The surface this binder covers is mostly one face of a long target helix, running from E125 to D140, plus a smaller patch around Q33, N34 and T39. The long helix offers a greasy strip (L126, A129, I133, A136) edged with charge: E125, E130 and D140 are acidic, R137 and R139 basic. The target is a PadR family transcriptional regulator from Micrococcales, a family of DNA-binding proteins that control gene expression. The binder is an 80-residue minibinder that makes its contacts through two helices and a loop. All of the structures below, and every gain, loss or tie, are computed estimates, not measurements.

Target sequence: MSSIRVFILSSLAEKGPMHGYQLRLIAERGHMQNWTDITPGAIYGALKRLLRDGLVREVRNEREGGRPERQIVELTVEGREELDALVTEAATAFRLPPDPFDLILARPTAEMQSNFESVLRQRSELVSAEAAIYEARIRDLGPALTDFERLAMSHKLIKIQAELSFLVQTLDALPQILKRAQSPINDRTTSVIDQ
Starting binder: MTKEERKKLKKIKYELLKILAKLLKKKQNKKIQKKIEKAIELFVKFKNLLDDEDGSFEDAIKVAEKIIKLLAEIIKEQKK

A model of the two together, with the target as the first chain:
Amino acid sequence: MSSIRVFILSSLAEKGPMHGYQLRLIAERGHMQNWTDITPGAIYGALKRLLRDGLVREVRNEREGGRPERQIVELTVEGREELDALVTEAATAFRLPPDPFDLILARPTAEMQSNFESVLRQRSELVSAEAAIYEARIRDLGPALTDFERLAMSHKLIKIQAELSFLVQTLDALPQILKRAQSPINDRTTSVIDQ
Amino acid sequence: MTKEERKKLKKIKYELLKILAKLLKKKQNKKIQKKIEKAIELFVKFKNLLDDEDGSFEDAIKVAEKIIKLLAEIIKEQKK
Repeated sequence: MSSIRVFILSSLAEKGPMHGYQLRLIAERGHMQNWTDITPGAIYGALKRLLRDGLVREVRNEREGGRPERQIVELTVEGREELDALVTEAATAFRLPPDPFDLILARPTAEMQSNFESVLRQRSELVSAEAAIYEARIRDLGPALTDFERLAMSHKLIKIQAELSFLVQTLDALPQILKRAQSPINDRTTSVIDQ
Repeated sequence: MTKEERKKLKKIKYELLKILAKLLKKKQNKKIQKKIEKAIELFVKFKNLLDDEDGSFEDAIKVAEKIIKLLAEIIKEQKK
């Protein structure tokens, strides 16, 4: 949920107090779903949490009482401090999220080894399709994007292309990889079981 | 949404992804190209609904149905 917190807090910091529905409209019109995991539907739940945590406060909304989309909300001092901390964390803490595929690569079962080429080819096809669709999206949105939005989308495209590059290179080398994998040094289960 | 509902949506996502990627490999006339652009926009919305912990199965199905309708229109237009 860090991305949606940054979005809400930064929008309030930059544009001042606004209705919850305006935050949703900014997310929809800014095309941010193309480079973040934020959905417009998640805005109200996150806003409710930020209100509860004191990072955002209600300015005035007696007429519609209790509906987050109709409340005018503003950033608190604590909310500004949280925003600054989140920005620093995003800028300085590089993370590679866990990927279950890494276990498949590092520890394939015997059945998996016999199907390894097929698994990699299927994944390569899917990742290639993802890259093609994302590239088409960038072209379709191109004139409507700011330079910073283009930078964010380029960053995501490069990640997709890196996954594809890995798969292509691995498929090209796969006969040699599988041939070497039959050597005794790769059969660690023999030494553990004998103990 | 339930684990089974999510599994069904992932299968739909996979099939739609393959179809859209194939359409992007071919040069299309302007009418078909506009439909493809709309279908991709809806596909991004569909993926985001699927990835959302609180995503609605009903909303995702409605978006998928819109994509399928556009694909059917594209096929019909290609046969002219």

In the starting model, binder helix 1 lays Y14, L17, L20, A21 and L24 along the greasy strip. Helix 2 adds E37, I40, E41, F43, V44, K47 and N48, and D52 follows in a loop. Each candidate below was built from the current lead, and replaced it only if it was predicted to bind better.

The first candidate was L20W+E37Y. Per the modelling, this pair appears to compromise binding badly, so the starting design remained the current lead. Binder L20 had been resting on target I133, and binder E37 sat against target D140, a pairing of two negative charges. Neither new side chain settled into a dependable position. Tryptophan is much bulkier than leucine and may not fit against I133, though the pair can't be split to say which substitution did the harm.

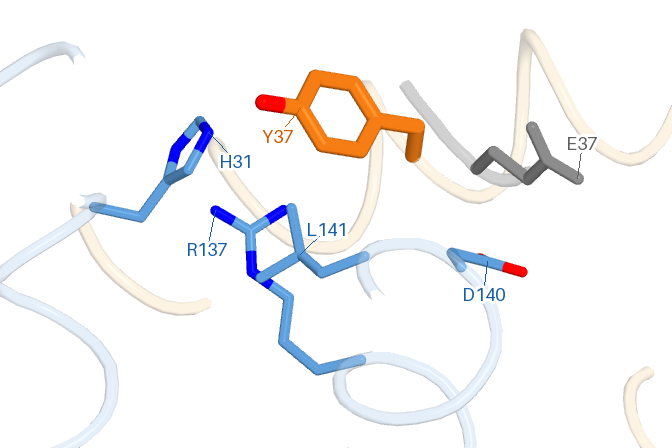
Close-up of E37Y, with the old side chain in gray, the new one in orange and target residues H31, R137, D140 and L141 in blue. The close-ups each come from a single predicted structure, whose polar contacts are dashed; the text counts only contacts that most of the models share.

Next came E41D+F43Y+N48Q, all on binder helix 2. Under these three, the interface with the target was predicted to become neither stronger nor weaker, and the current lead stayed put. D41 kept the contact with target R137 and formed a salt bridge to it. Y43 still lay on I133 and added an H-bond to E130, while Q48 stayed on Q33, now bonding to its backbone. Binder D52 lost its H-bond to T39, which may have offset some of that.

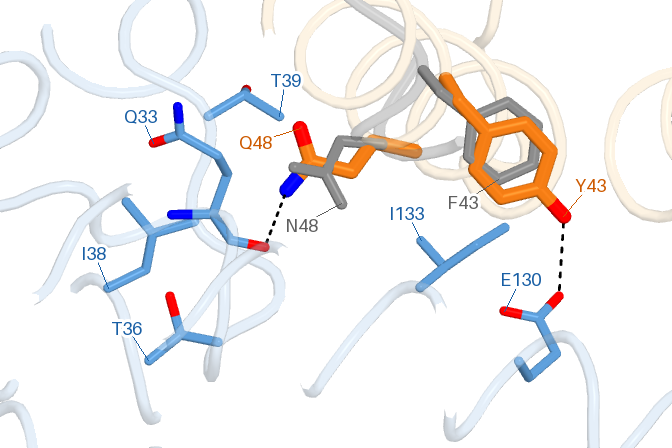
Close-up of N48Q and F43Y, with target residues Q33, T36, I38, T39, E130 and I133.

E41I+F43L revisited two of those helix 2 positions. In comparison to the current lead, the binder carrying both was predicted to show a loss of affinity for the target, and it was dropped. E41 had been lying against target R137 and F43 against I133; the model placed neither replacement reliably. A plausible reason is that isoleucine gives up the negative charge that suits R137, but F43L changed at the same time.

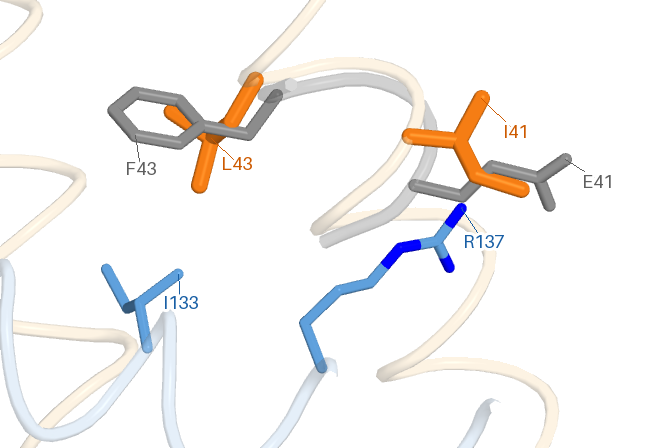
Close-up of E41I and F43L, with target residues I133 and R137.

E37Y+V44K also fell on helix 2. What this variant does to predicted binding, relative to the current lead, is reduce it, so nothing carried forward. Binder E37 started out beside target D140, and V44 against Q33. Both new side chains were left without a trustworthy placement. Lysine at 44 puts a positive charge in the neighborhood of target R137, which may be unwelcome, but the E37Y half could equally be to blame.

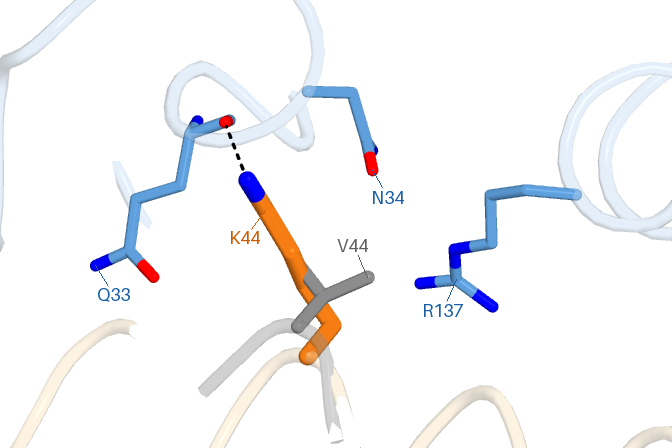
Close-up of V44K, with target residues Q33, N34 and R137.

K47N+N48D changed two neighbors further along helix 2. Benchmarked against the current lead, the variant ranked lower for predicted binding, and the lead was unchanged. K47 had been making a salt bridge to target E130, and N48 an H-bond to Q33. Neither contact could be confirmed afterward. Asparagine carries no charge, so it can't replace lysine's attraction to E130, which probably accounts for part of the loss.

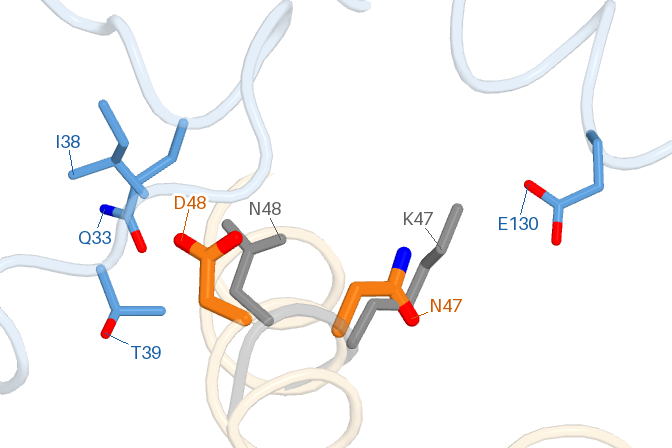
Close-up of N48D and K47N, the variant laid onto the earlier design's pose, with target residues Q33, I38, T39 and E130.

A21I+L24V went to helix 1, in the middle of the greasy strip. Per the modelling, the pair appears to compromise binding severely, and it was discarded. Binder A21 had been tucked against target A129, with L24 against I133 and A136. The replacements are just as nonpolar, yet neither found a convincing pose. That points to size: isoleucine may be too big where alanine sat close to the target.

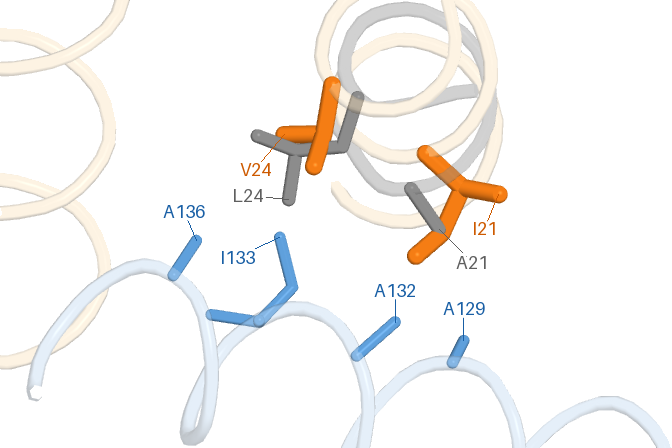
Close-up of L24V and A21I, with target residues A129, A132, I133 and A136.

Y14Q+L24R, also on helix 1, put polar groups at both ends of that contact row. Under these substitutions, the interface with the target was predicted to become much weaker, leaving the current lead as it was. Y14 had bonded to target Q122 and rested on L126; L24 had covered I133 and A136. The model was unsure of both new side chains. A charged arginine is a poor match for the nonpolar I133 and A136, the likeliest single reason here.

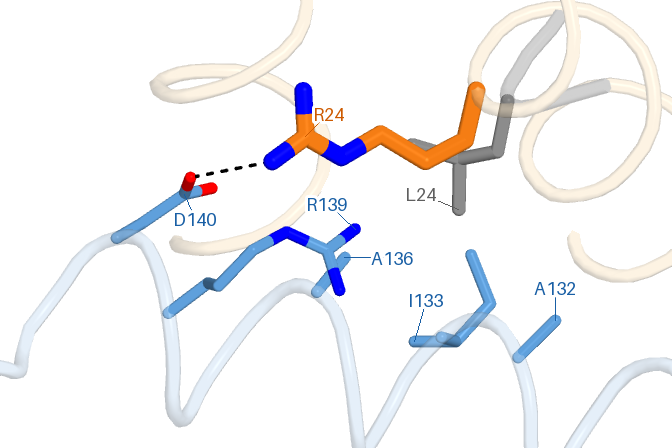
Close-up of L24R, with target residues A132, I133, A136, R139 and D140.

L17R+K18D swapped two adjacent helix 1 residues. In comparison to the current lead, the binder carrying them was predicted to show a loss of affinity for the target, and it went no further. L17 was the broadest contact in the design, touching target L126, A129, E130 and I133, while K18 had no lasting contact at all. Neither newcomer was placed with confidence. Arginine's charge probably sits badly among the nonpolar members of that group.

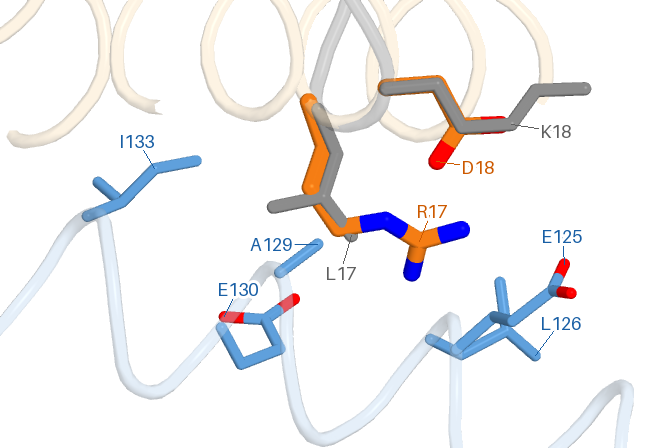
Close-up of L17R and K18D, with target residues E125, L126, A129, E130 and I133.

A21V+D52I paired a helix 1 substitution with one in the loop. What this variant does to predicted binding, relative to the current lead, is reduce it, so the lead held. A21 had been against target A129, and D52 had an H-bond to T39. No firm pose emerged for either replacement. Isoleucine's side chain can't form an H-bond with T39, a likely cost, though the added bulk at 21 may matter as well.

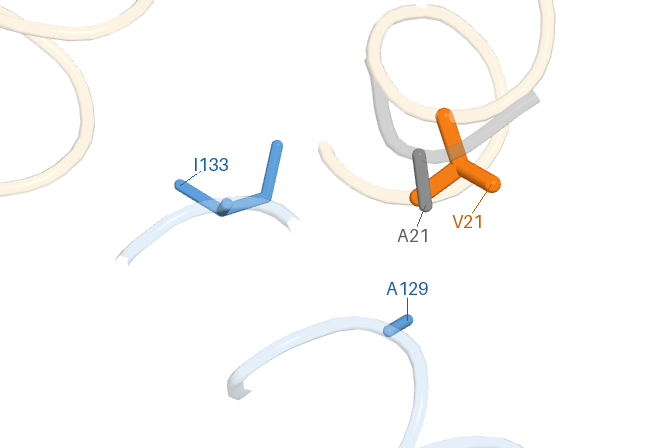
Close-up of A21V, with target residues A129 and I133.

L24M+F43N touched one position on each helix. Benchmarked against the current lead, the variant ranked lower for predicted binding and was set aside. Both original side chains had been in contact with target I133, with L24 also reaching A136. After the change, the model could vouch for neither position. Asparagine is polar and smaller than phenylalanine, so it probably covers I133 less well; the share due to L24M is unknown.

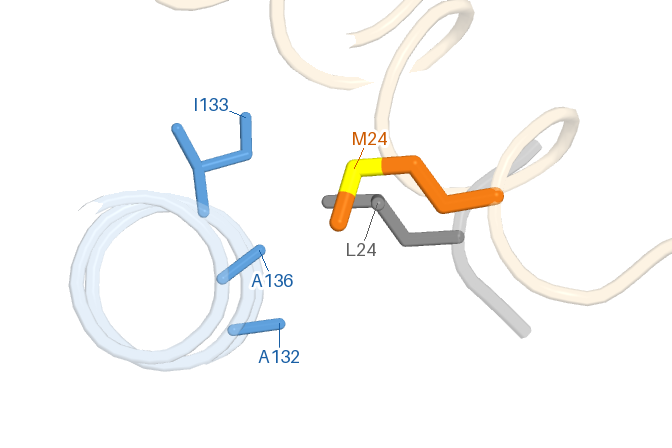
Close-up of L24M, with target residues A132, I133 and A136.

L24M+D52E kept the methionine but moved the second substitution to the loop. Per the modelling, this combination appears to compromise binding, and the current lead survived again. L24's contacts with target I133 and A136, and D52's H-bond to T39, were no longer reliably seen. Glutamate has the same charge as aspartate but is longer, so a length mismatch at 52 is possible. L24M has now appeared in two losing pairs, but never alone.

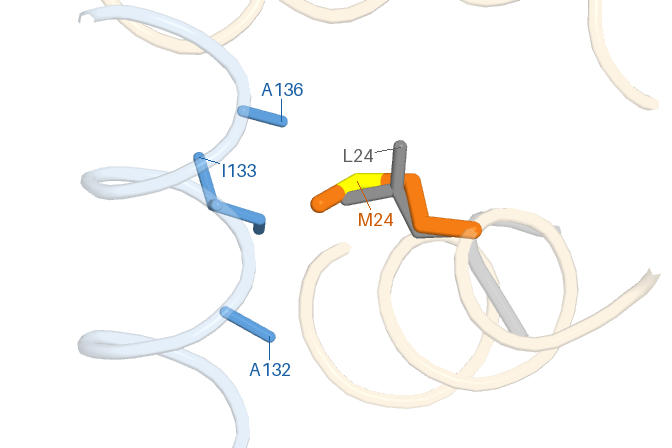
Close-up of L24M, with target residues A132, I133 and A136.

L17F+L24D+K47R was a triple spanning both helices. Under it, the interface with the target was predicted to become far weaker, and the lead didn't move. The starting contacts were L17 across target L126, A129, E130 and I133, L24 on I133 and A136, and K47 paired with E130. None of the three replacements was confidently placed. Aspartate's negative charge against I133 and A136 is the most obvious liability, while K47R at least keeps the positive charge.

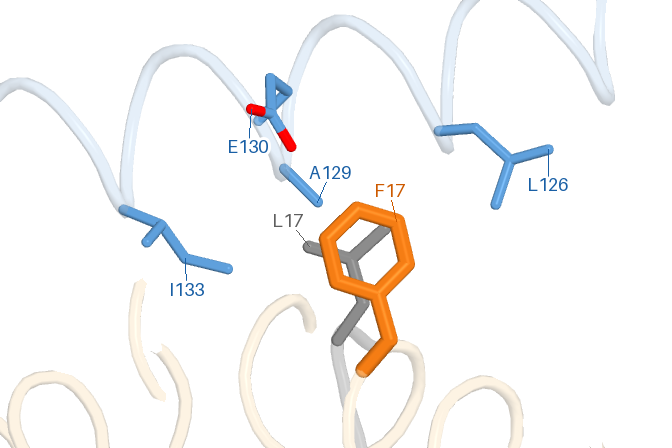
Close-up of L17F, with target residues L126, A129, E130 and I133.

Y14I+I40K again took one residue from each helix. In comparison to the current lead, the binder carrying this pair was predicted to show a large loss of affinity for the target, and it was rejected. Y14 had bonded to target Q122 and lain on L126, and I40 had rested against R137. Both replacements were left unresolved. Lysine at 40 brings a positive charge toward the positive R137, which should be unfavorable, though Y14I may have contributed.

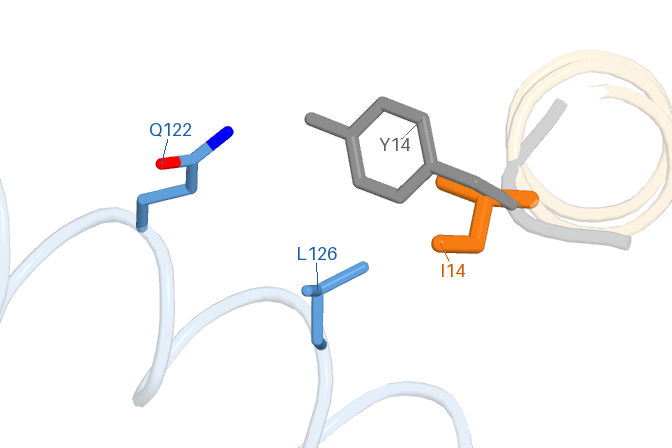
Close-up of Y14I, the variant laid onto the earlier design's pose, with target residues Q122 and L126.

E37R+I40V stayed on helix 2. What this variant does to predicted binding, relative to the current lead, is essentially nothing, so it was not carried forward. The contacts look better on paper: R37 replaced a like-charge pairing with a salt bridge to target D140, and V40 kept its hold on R137 while also reaching I133. Why that bought no predicted gain isn't clear from the contacts.

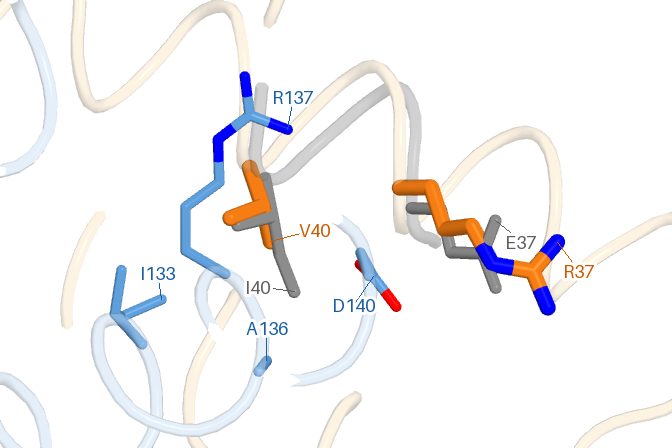
Close-up of I40V and E37R, with target residues I133, A136, R137 and D140.

L20H+A21K+E37Y combined two helix 1 substitutions with a tyrosine already seen at 37. Benchmarked against the current lead, the variant ranked much lower for predicted binding, and the lead stayed. L20 had been on target I133, A21 on A129, and E37 beside D140. The model offered no solid pose for any of the three new residues. Polar histidine and charged lysine are likely poor partners for a nonpolar strip.

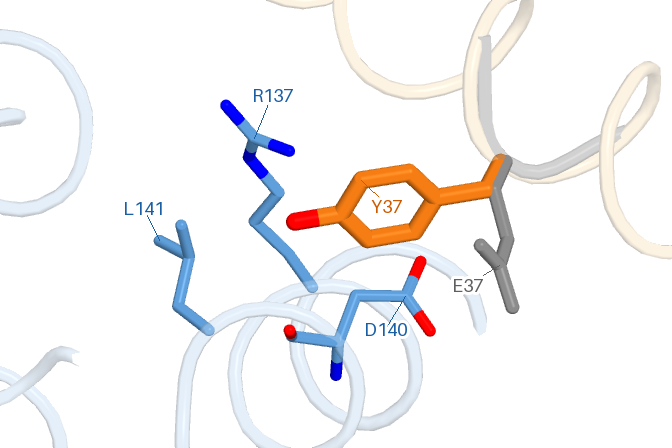
Close-up of E37Y, the variant laid onto the earlier design's pose, with target residues R137, D140 and L141.

L17A+L24I shortened one helix 1 residue and reshaped another. Per the modelling, the pair appears to boost binding, and it became the current lead. I24 kept L24's contacts with target I133 and A136, whereas A17 made only light contact with L126, A129 and I133. Elsewhere, binder K13 gained a salt bridge to E130 and Y14 an H-bond to E125, while V44 came off Q33 and D52 lost its bond to T39. The smaller residue at 17 may have let the helix settle differently, but that is a guess.

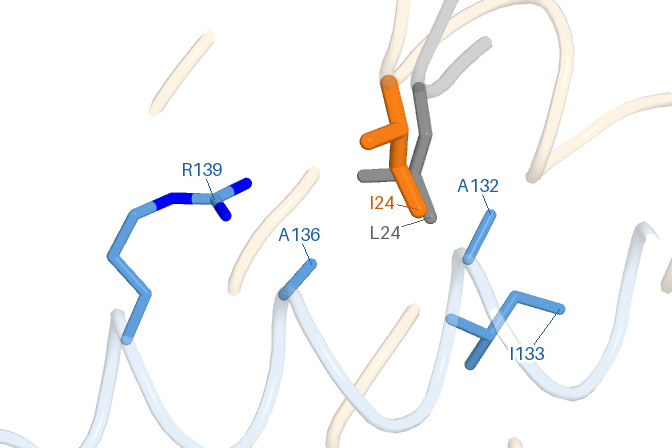
Close-up of L24I, with target residues A132, I133, A136 and R139.

K18I+F43Y+V44F was built on that new lead. Under these three, the interface with the target was predicted to become stronger, so all three were kept. K18 had only grazed target E125 and A129; I18 rested on E125. Y43 stayed on I133 and added contact and an H-bond with E130. V44 had been making faint contacts, and F44 now covered I133, Y134 and R137. The larger aromatic surface at 44 is a reasonable explanation, but the three weren't separated.

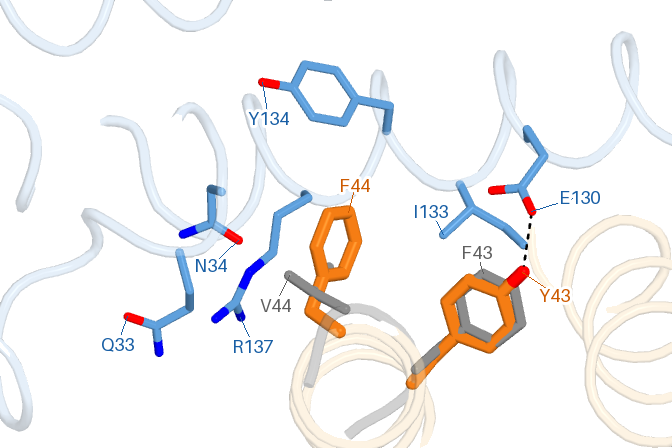
Close-up of V44F and F43Y, with target residues Q33, N34, E130, I133, Y134 and R137.

Y14N+K25R returned to helix 1. In comparison to the current lead, the binder carrying both was predicted to show a gain in affinity for the target, and it took over as lead. N14 kept only the contact with target L126, giving up Q122 and the H-bond to E125. R25, where lysine had barely met S128, formed H-bonds to both the side chain and backbone of S128, and binder K47 showed a salt bridge to E130. The new polar contacts at 25 may outweigh what was lost at 14.

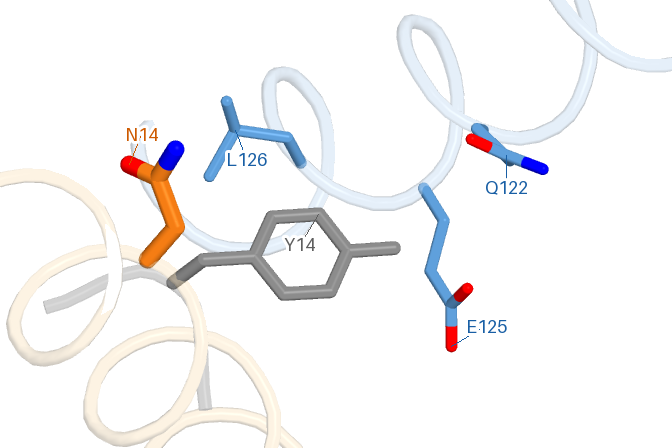
Close-up of Y14N, with target residues Q122, E125 and L126.

That last candidate is the overall best, predicted to bind far better than the starting design. It differs by seven substitutions: Y14N, L17A, K18I, L24I, K25R, F43Y and V44F.

Final binder: MTKEERKKLKKIKNELAIILAKLIRKKQNKKIQKKIEKAIELYFKFKNLLDDEDGSFEDAIKVAEKIIKLLAEIIKEQKK

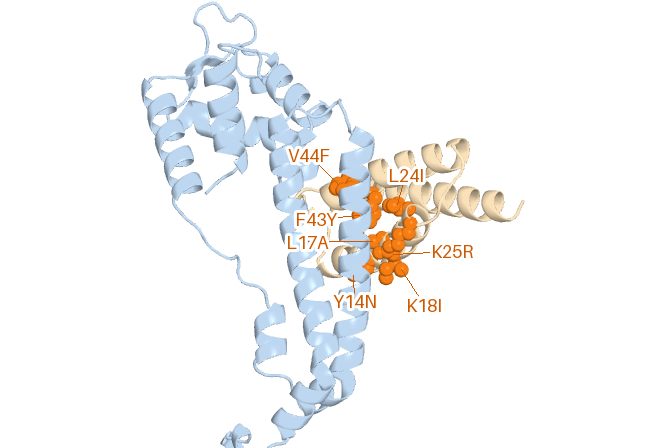
The whole final complex, with the target in pale blue, the binder in pale orange and the side chains that differ from the start as orange spheres.

So what does this target want from a binder? The predictions favor a nonpolar, closely fitted row on helix 1 facing A129, I133 and A136. Keep L20, since tryptophan and histidine both appeared in heavy losses. Keep A21 small: valine, isoleucine and lysine all sat in losing combinations. At 24, isoleucine is the best supported; arginine, aspartate, methionine and valine all came with losses. At 17, alanine came with a gain, while phenylalanine and arginine did not, so filling that spot isn't favored.

On helix 2, an aromatic at 43 looks right, ideally tyrosine, which can reach both I133 and E130; leucine and asparagine there went with losses. Phenylalanine at 44 gives broad cover over I133, Y134 and R137, whereas lysine came with a loss. Position 40 tolerates isoleucine or valine, but lysine near R137 looks risky. An acidic residue at 41 suits R137.

For the charged rim, the predictions favor positive side chains at 13 and 47 facing E130, and arginine at 25 for S128. Asparagine at 48 is a sound choice beside Q33; glutamine was tolerated, and aspartate came with a loss. Aspartate at 52 is the safer option near T39, although its H-bond isn't in the final model. Position 37 is unsettled: arginine was neutral, and tyrosine only ever appeared in losing groups.

Position 14 is the least explained, because asparagine came with a gain while the similar glutamine came with a heavy loss, in different company. Most of these substitutions were tested together, so treat the single-residue lessons as leads to check one at a time.